The target is large ribosomal subunit protein uL29 from Terrabacteria group bacterium ANGP1, possibly a single domain of it.

Target sequence: MSAGDLRELGMSDLAKRLEEAREELFNLRLQRASGKLLNPARVVLVRRTVARLLTVLRERAAGTAEPAGGRP

Starting nanobody, numbered sequentially along the chain: EVQLVESGGGLVQAGGSLRLSCAASGFTVSANIMTWYRQAPGKEREWVAAIGTGGNTYYADSVKGRFTISRDNSKNTVYLQMNSLKPEDTAVYYCNVLIIYSDTDYETYWGQGTQVTVSS

Every structure and binding outcome described here is a computed prediction, and none has been measured in an experiment.

The first mutant carries D103K in the binder's CDR3, and it is predicted to associate with the target more readily than the starting design. D103 only grazes the target's A51, L54 and R58, and lysine grazes the same residues. The contacts therefore do not explain the gain. Nor does simple charge pairing, since a positive side chain now lies near the target's positive R58. D103K is carried forward, and this mutant becomes the incumbent, the best design so far and the parent of the next mutant.

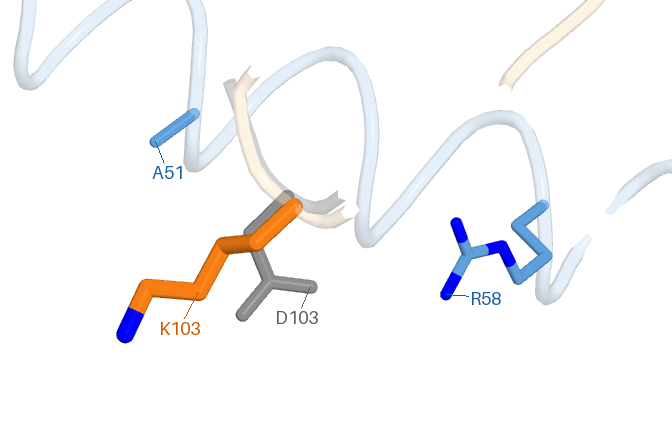
The D103K swap near the target's A51 and R58, with the old side chain in gray, the new one in orange and target residues in blue. These views use one predicted model apiece and draw its polar contacts as dashes; the text follows the consensus of the predictions, so the two can differ.

With Y106I, also in CDR3, predicted binding suffers badly. In the incumbent, the tyrosine ring rests against the target's L18, R22, V50 and L54, a largely hydrophobic patch assembled from helical residues far apart in sequence. With isoleucine, the binder has no reliable modelled position on the target. Isoleucine is hydrophobic too, but it is shorter and branches close to the backbone, so it probably cannot cover the surface that a flat ring covers. The incumbent keeps Y106.

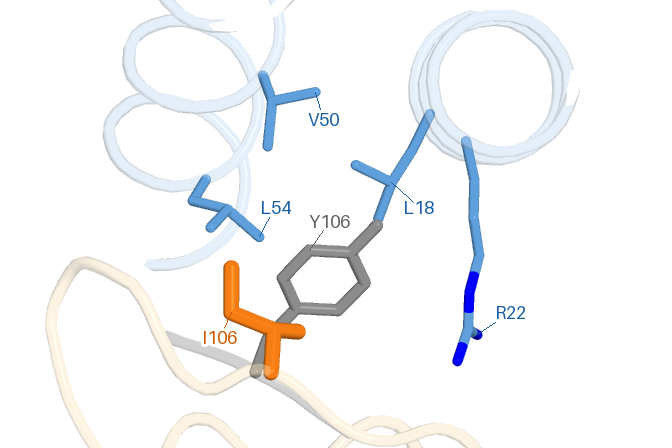
Y106I laid onto the incumbent's pose, with the target's L18, R22, V50 and L54.

When you put I100A into the binder, predicted affinity for the target falls steeply. I100, in CDR3, lies against the target's L54 and R58. Arginine has a stretch of hydrocarbon beneath its charged tip, so both residues can offer an isoleucine some nonpolar surface. Alanine leaves only a methyl group to meet them, and no dependable complex emerges. The likely cause is lost hydrophobic packing, and I100 stays.

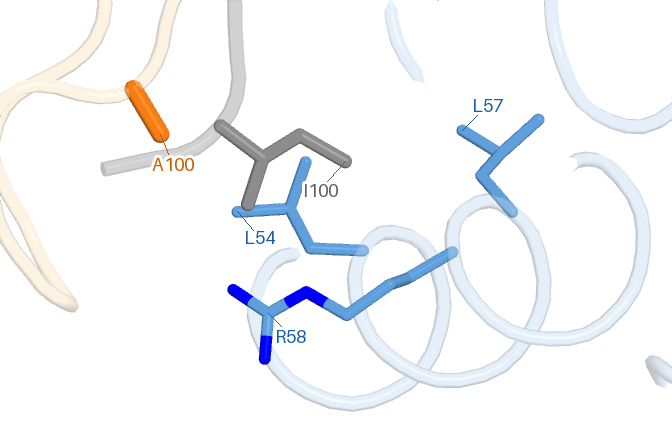
I100A laid onto the incumbent's pose, with the target's L54, L57 and R58.

The K103R mutant is expected to associate about as readily as the incumbent. Lysine brushes the target's A51, L54 and R58, while arginine brushes A51 and L54 alone. Both side chains are long, flexible and positive, and neither settles firmly against the target. This CDR3 position appears indifferent to which of the two it holds, and lysine is retained.

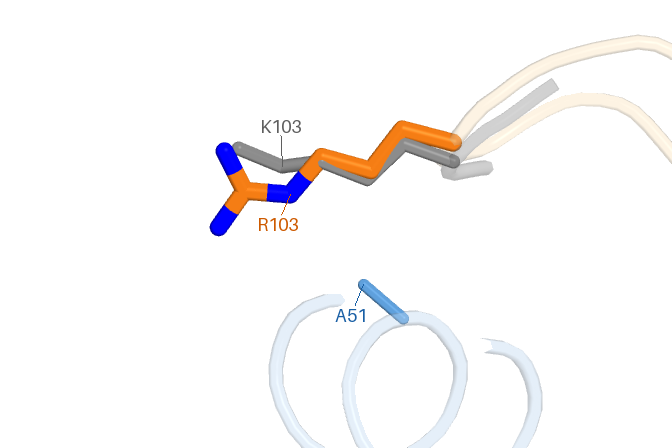
The K103R swap beside the target's A51.

As for T53I in CDR2, predicted binding deteriorates sharply. The binder's T53 sits where a target helix ends. Its main chain forms a hydrogen bond with that of the target's A61, and its side chain makes hydrogen bonds to the backbone of A61 and A62. Isoleucine shares threonine's branched shape but has no hydroxyl, and the mutant cannot be placed on the target with confidence. Backbone groups at the end of a helix often lack partners, so covering them with hydrocarbon is plausibly costly. The swap is discarded.

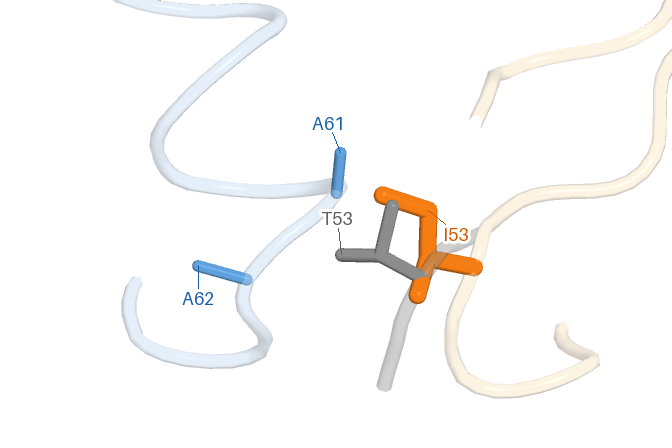
The T53I swap with the target's A61 and A62.

Put T108Q into CDR3, and predicted affinity holds roughly level. Threonine forms a hydrogen bond with the target's R22, whereas the longer glutamine makes only glancing contact with L18 and R22. The bond disappears at no evident cost, which suggests that it contributes little. An exposed hydrogen bond often has a small net value, because water can satisfy both partners when they separate. The incumbent keeps T108.

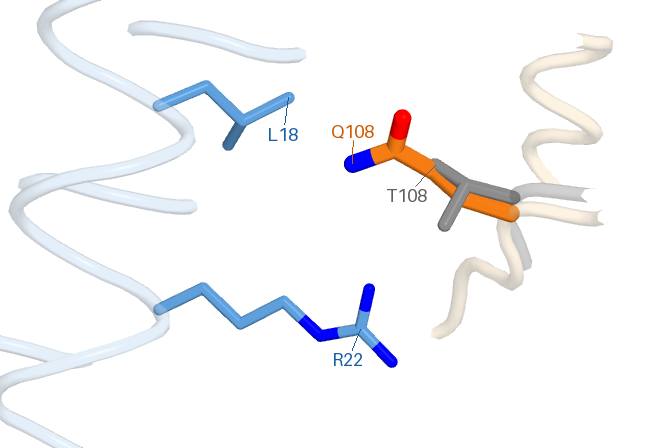
The T108Q swap with the target's L18 and R22.

The T53D mutant is modelled as associating about as readily as the incumbent. Aspartate preserves the main-chain hydrogen bond to the target's A61. Its side chain gives up threonine's bond to the A61 backbone, but it packs against that residue and still bonds to the backbone of A62. Set beside T53I, this suggests that the position needs a small polar group able to engage the target's backbone, and that threonine is not the only candidate. With nothing gained, T53 remains.

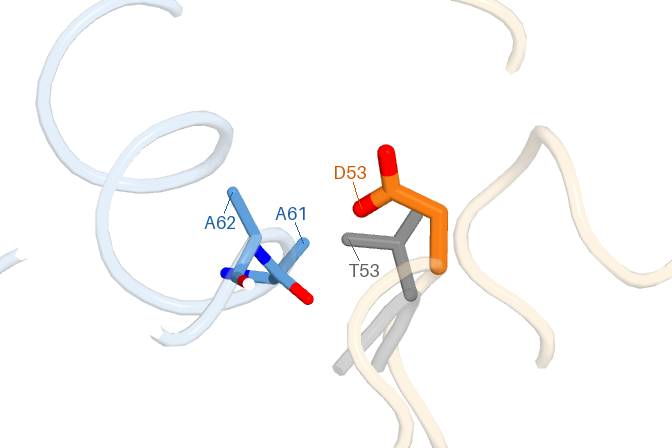
The T53D swap with the target's A61 and A62.

In the case of E107Q, in CDR3, predicted binding suffers severely. The glutamate makes only light contact with the target's R22, yet with glutamine no trustworthy pose is found. So faint a contact does not by itself account for so large a loss. The two side chains are nearly the same size and differ chiefly in charge, so a reasonable inference is that attraction to the positive R22 matters even without close packing. E107 is kept.

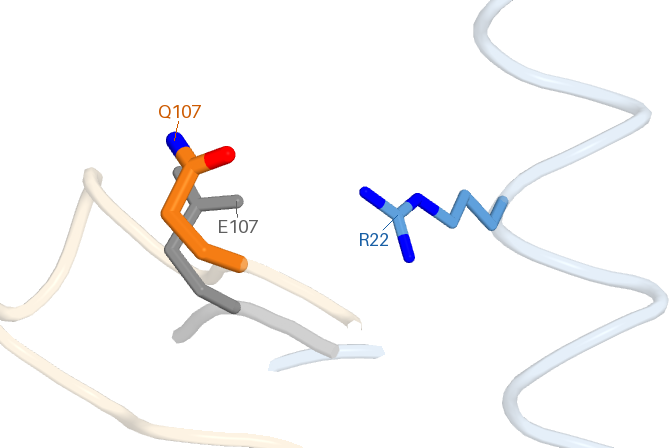
E107Q laid onto the incumbent's pose, with the target's R22.

When Y58N goes into CDR2, predicted affinity falls. The binder's Y58 packs against the target's M11 and R60 and makes a hydrogen bond to the backbone of R60. The smaller asparagine still meets M11 but loses both the packing and the bond at R60. Because the ring and its hydroxyl are removed together, this mutant alone cannot show which is missed. It is not carried forward.

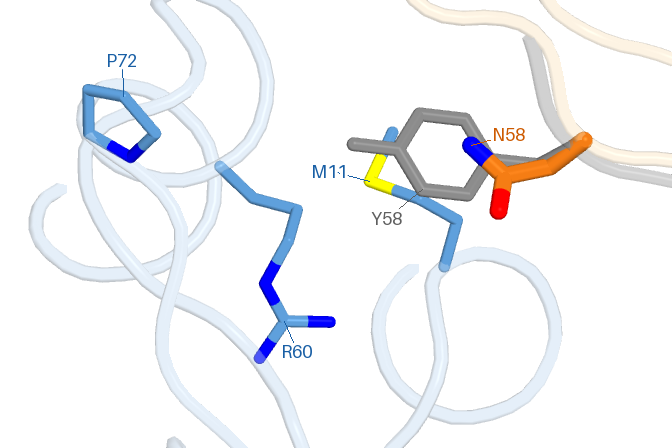
The Y58N swap with the target's M11, R60 and P72.

The Y58F mutant is predicted to associate more readily than the incumbent. Phenylalanine keeps the packing against the target's M11 and R60 and, having no hydroxyl, gives up the hydrogen bond. Elsewhere, the binder's T104 in CDR3 comes to rest against the target's A51. Taken together, the asparagine and phenylalanine mutants point to the ring as the useful part of tyrosine here. The gain may come from a less polar surface beside the methionine, from the new CDR3 contact, or from both. Y58F joins D103K in the new incumbent.

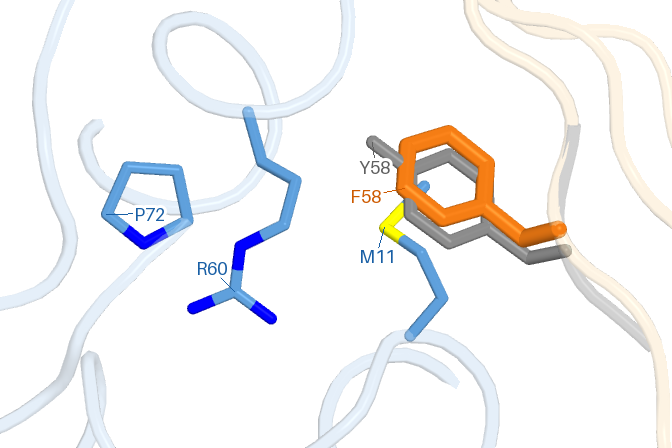
The Y58F swap with the target's M11, R60 and P72.

With Y106F, predicted binding improves. In the current incumbent, Y106 lies against the target's L18, V50 and L54. Phenylalanine keeps these contacts and also packs against R22, as tyrosine did in an earlier design. Unlike isoleucine, it preserves the broad aromatic face, and it sheds a hydroxyl that may be poorly suited to such nonpolar surroundings. The incumbent now carries D103K, Y58F and Y106F.

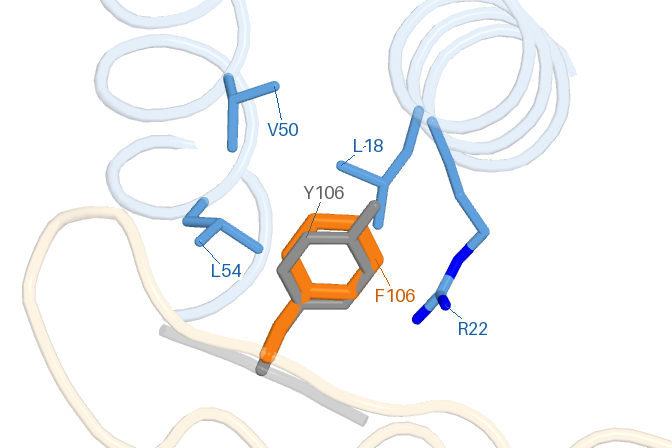
The Y106F swap with the target's L18, R22, V50 and L54.

Introduce T53L, and the binder's predicted affinity drops. Leucine retains the main-chain hydrogen bond with the target's A61 and packs against that residue, but it cannot reproduce the bond from threonine's side chain to the A61 backbone. Both hydrophobic replacements at this position thus lose ground, while aspartate holds level. The pattern supports the idea that a polar contact with the helix end is worth more than added packing. Threonine stays.

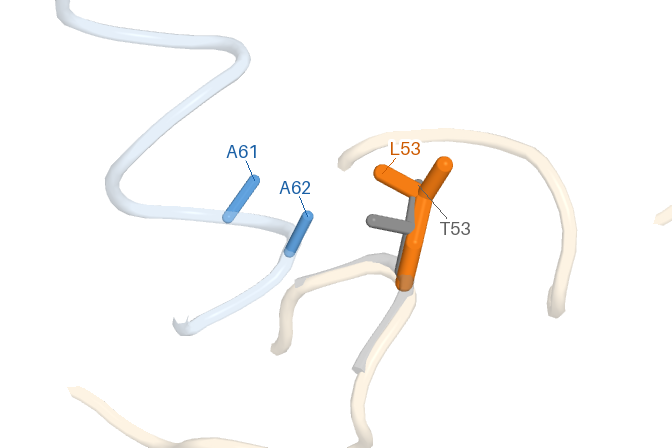
The T53L swap with the target's A61 and A62.

The F106L mutant is predicted to associate far less readily than the incumbent. Phenylalanine spans the target's L18, R22, V50 and L54, whereas leucine leaves the binder without a convincing pose. Leucine branches farther from the backbone than isoleucine does, yet it fares similarly, so the placement of the branch is unlikely to be the main difficulty. The patch seems to need the size and flatness of an aromatic ring. F106 is retained.

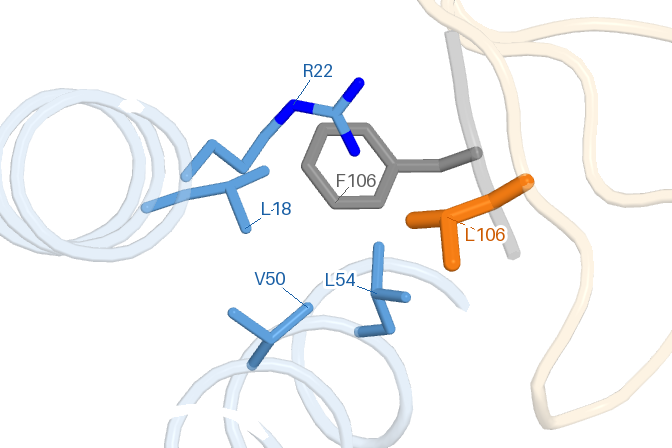
The F106L swap with the target's L18, R22, V50 and L54.

As for I33L in CDR1, predicted binding is essentially unaffected. Isoleucine contacts the target's M11, L57 and A61, and leucine keeps M11 and A61 while slipping away from L57. The two residues have the same volume and similar hydrophobicity, and this part of the interface appears to tolerate the change of shape. The incumbent keeps I33.

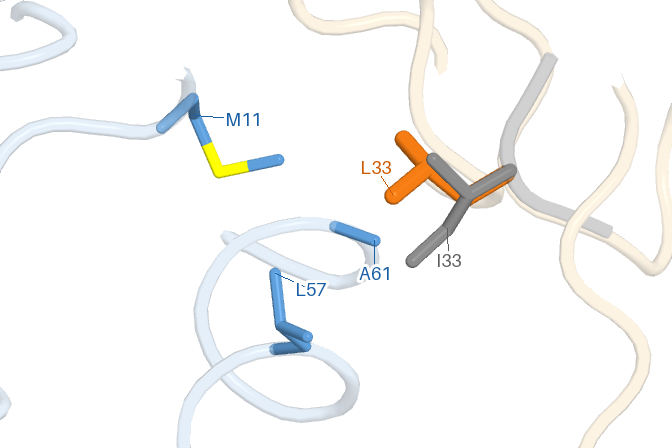
The I33L swap with the target's M11, L57 and A61.

When you put I100A into the present incumbent, which now has both phenylalanines, predicted affinity falls. Isoleucine again packs against the target's L54 and R58, and alanine makes no consistent contact with the target. The loss is clear, though milder than when the same swap was made earlier. The improvements at binder positions 58 and 106 may cushion it, but they do not replace what the larger side chain supplies. I100 stays.

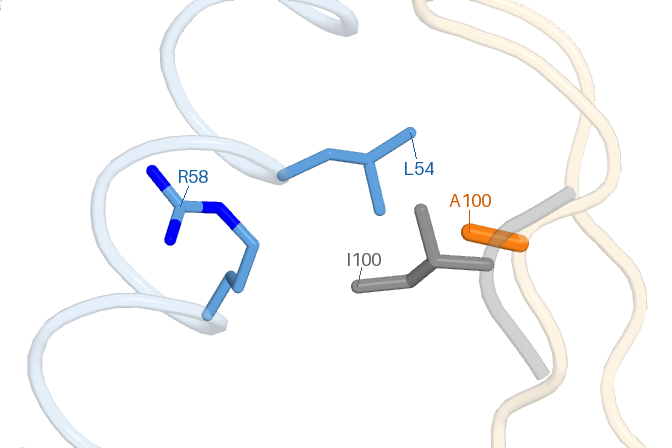
The I100A swap with the target's L54 and R58.

The G52P mutant, altered in CDR2, is expected to associate much less readily than the incumbent. Glycine only skims the target's A61, while proline presses against it. The binder's F106 also gains a hydrogen bond involving backbone with the target's R22, but the binder's I33 loses its packing on L57. These changes hardly explain the size of the drop, especially as I33L gives up L57 without penalty. More probably, proline crowds a tight space or constrains the loop just ahead of T53 and its hydrogen bonds. Glycine is kept.

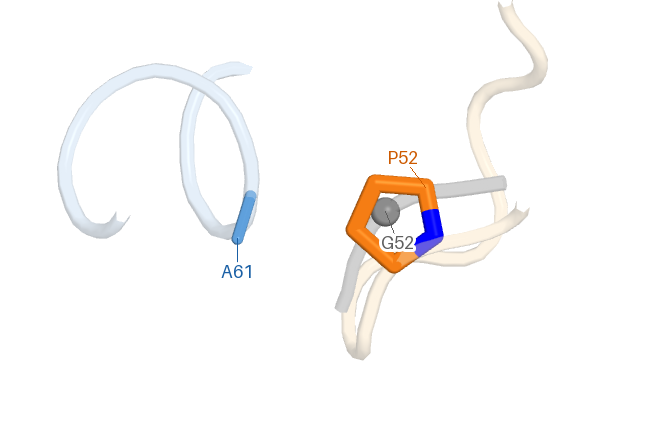
The G52P swap beside the target's A61.

With G54I, further along CDR2, predicted binding is about unchanged. Glycine makes a main-chain hydrogen bond with the target's A61, and isoleucine loses that bond but packs against A62. The new contact may offset the lost one, or neither may count for much. This glycine position evidently has room for a sizeable side chain, but the swap brings no advantage and is not adopted.

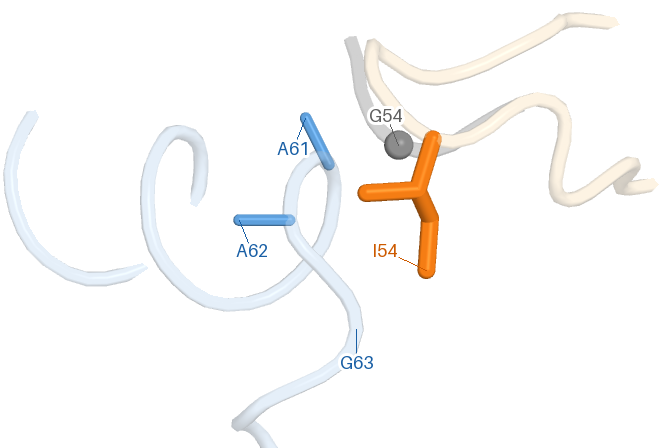
The G54I swap with the target's A61, A62 and G63.

Put G52W into the binder, and predicted affinity falls a long way. Where glycine lightly touches the target's A61, tryptophan packs against M11, A15, L57 and G63, but it does so with the binder docked differently. These contacts therefore belong to another arrangement and cannot be counted as additions to the existing interface. Together with the proline result, this suggests that the incumbent's pose leaves little room for a side chain at position 52. The swap is rejected.

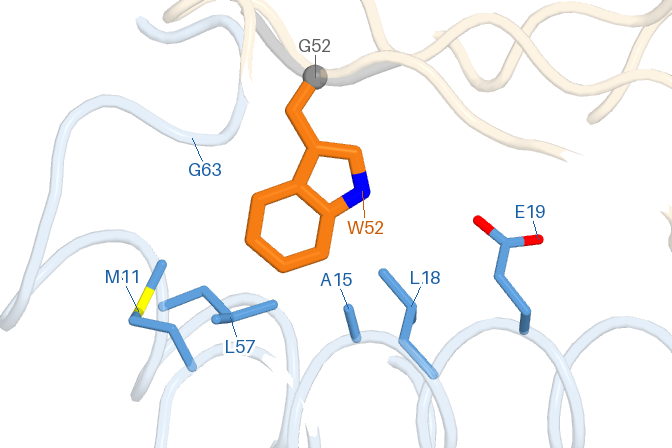
G52W, with the incumbent laid onto the mutant's pose and the target's M11, A15, L18, E19, L57 and G63 drawn.

The best design overall carries D103K, Y58F and Y106F. It is predicted to bind far better than the starting nanobody, although its modelled interface is only moderately certain.

Final sequence: EVQLVESGGGLVQAGGSLRLSCAASGFTVSANIMTWYRQAPGKEREWVAAIGTGGNTFYADSVKGRFTISRDNSKNTVYLQMNSLKPEDTAVYYCNVLIIYSKTDFETYWGQGTQVTVSS

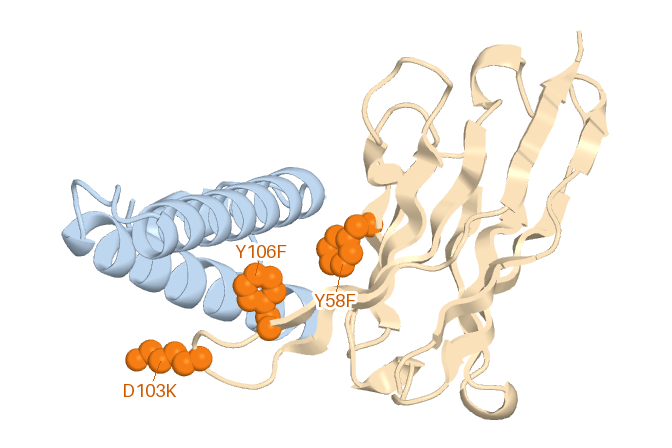
The whole final complex, with the target in pale blue, the binder in pale orange and the side chains that differ from the start as orange spheres.

Against this target, the predictions favor aromatic rings at binder positions 106 and 58, with phenylalanine preferred to tyrosine at both. F106 covers the target's L18, R22, V50 and L54, and F58 lies against M11, R60 and, in the final model, P72. Position 100 needs a substantial hydrophobic side chain, such as isoleucine, to reach the target's L54 and R58. Position 33 accepts isoleucine or leucine beside the target's M11 and A61. The binder's W47, L98 and T104 add further packing, though none was varied.

The favored polar features are threonine or aspartate at binder position 53, bonding to the backbone at the target's helix end, and glutamate at 107, which forms a salt bridge with the target's R22 in the final model. Lysine at 103 is preferred to aspartate for reasons the contacts leave open, and arginine does about as well. Positions 54 and 108 tolerate the swaps tried, while 52 is best left as glycine. The predictions argue against aliphatic residues at 106, asparagine at 58, alanine at 100, hydrophobic residues at 53, loss of the charge at 107, and rigid or bulky side chains at 52.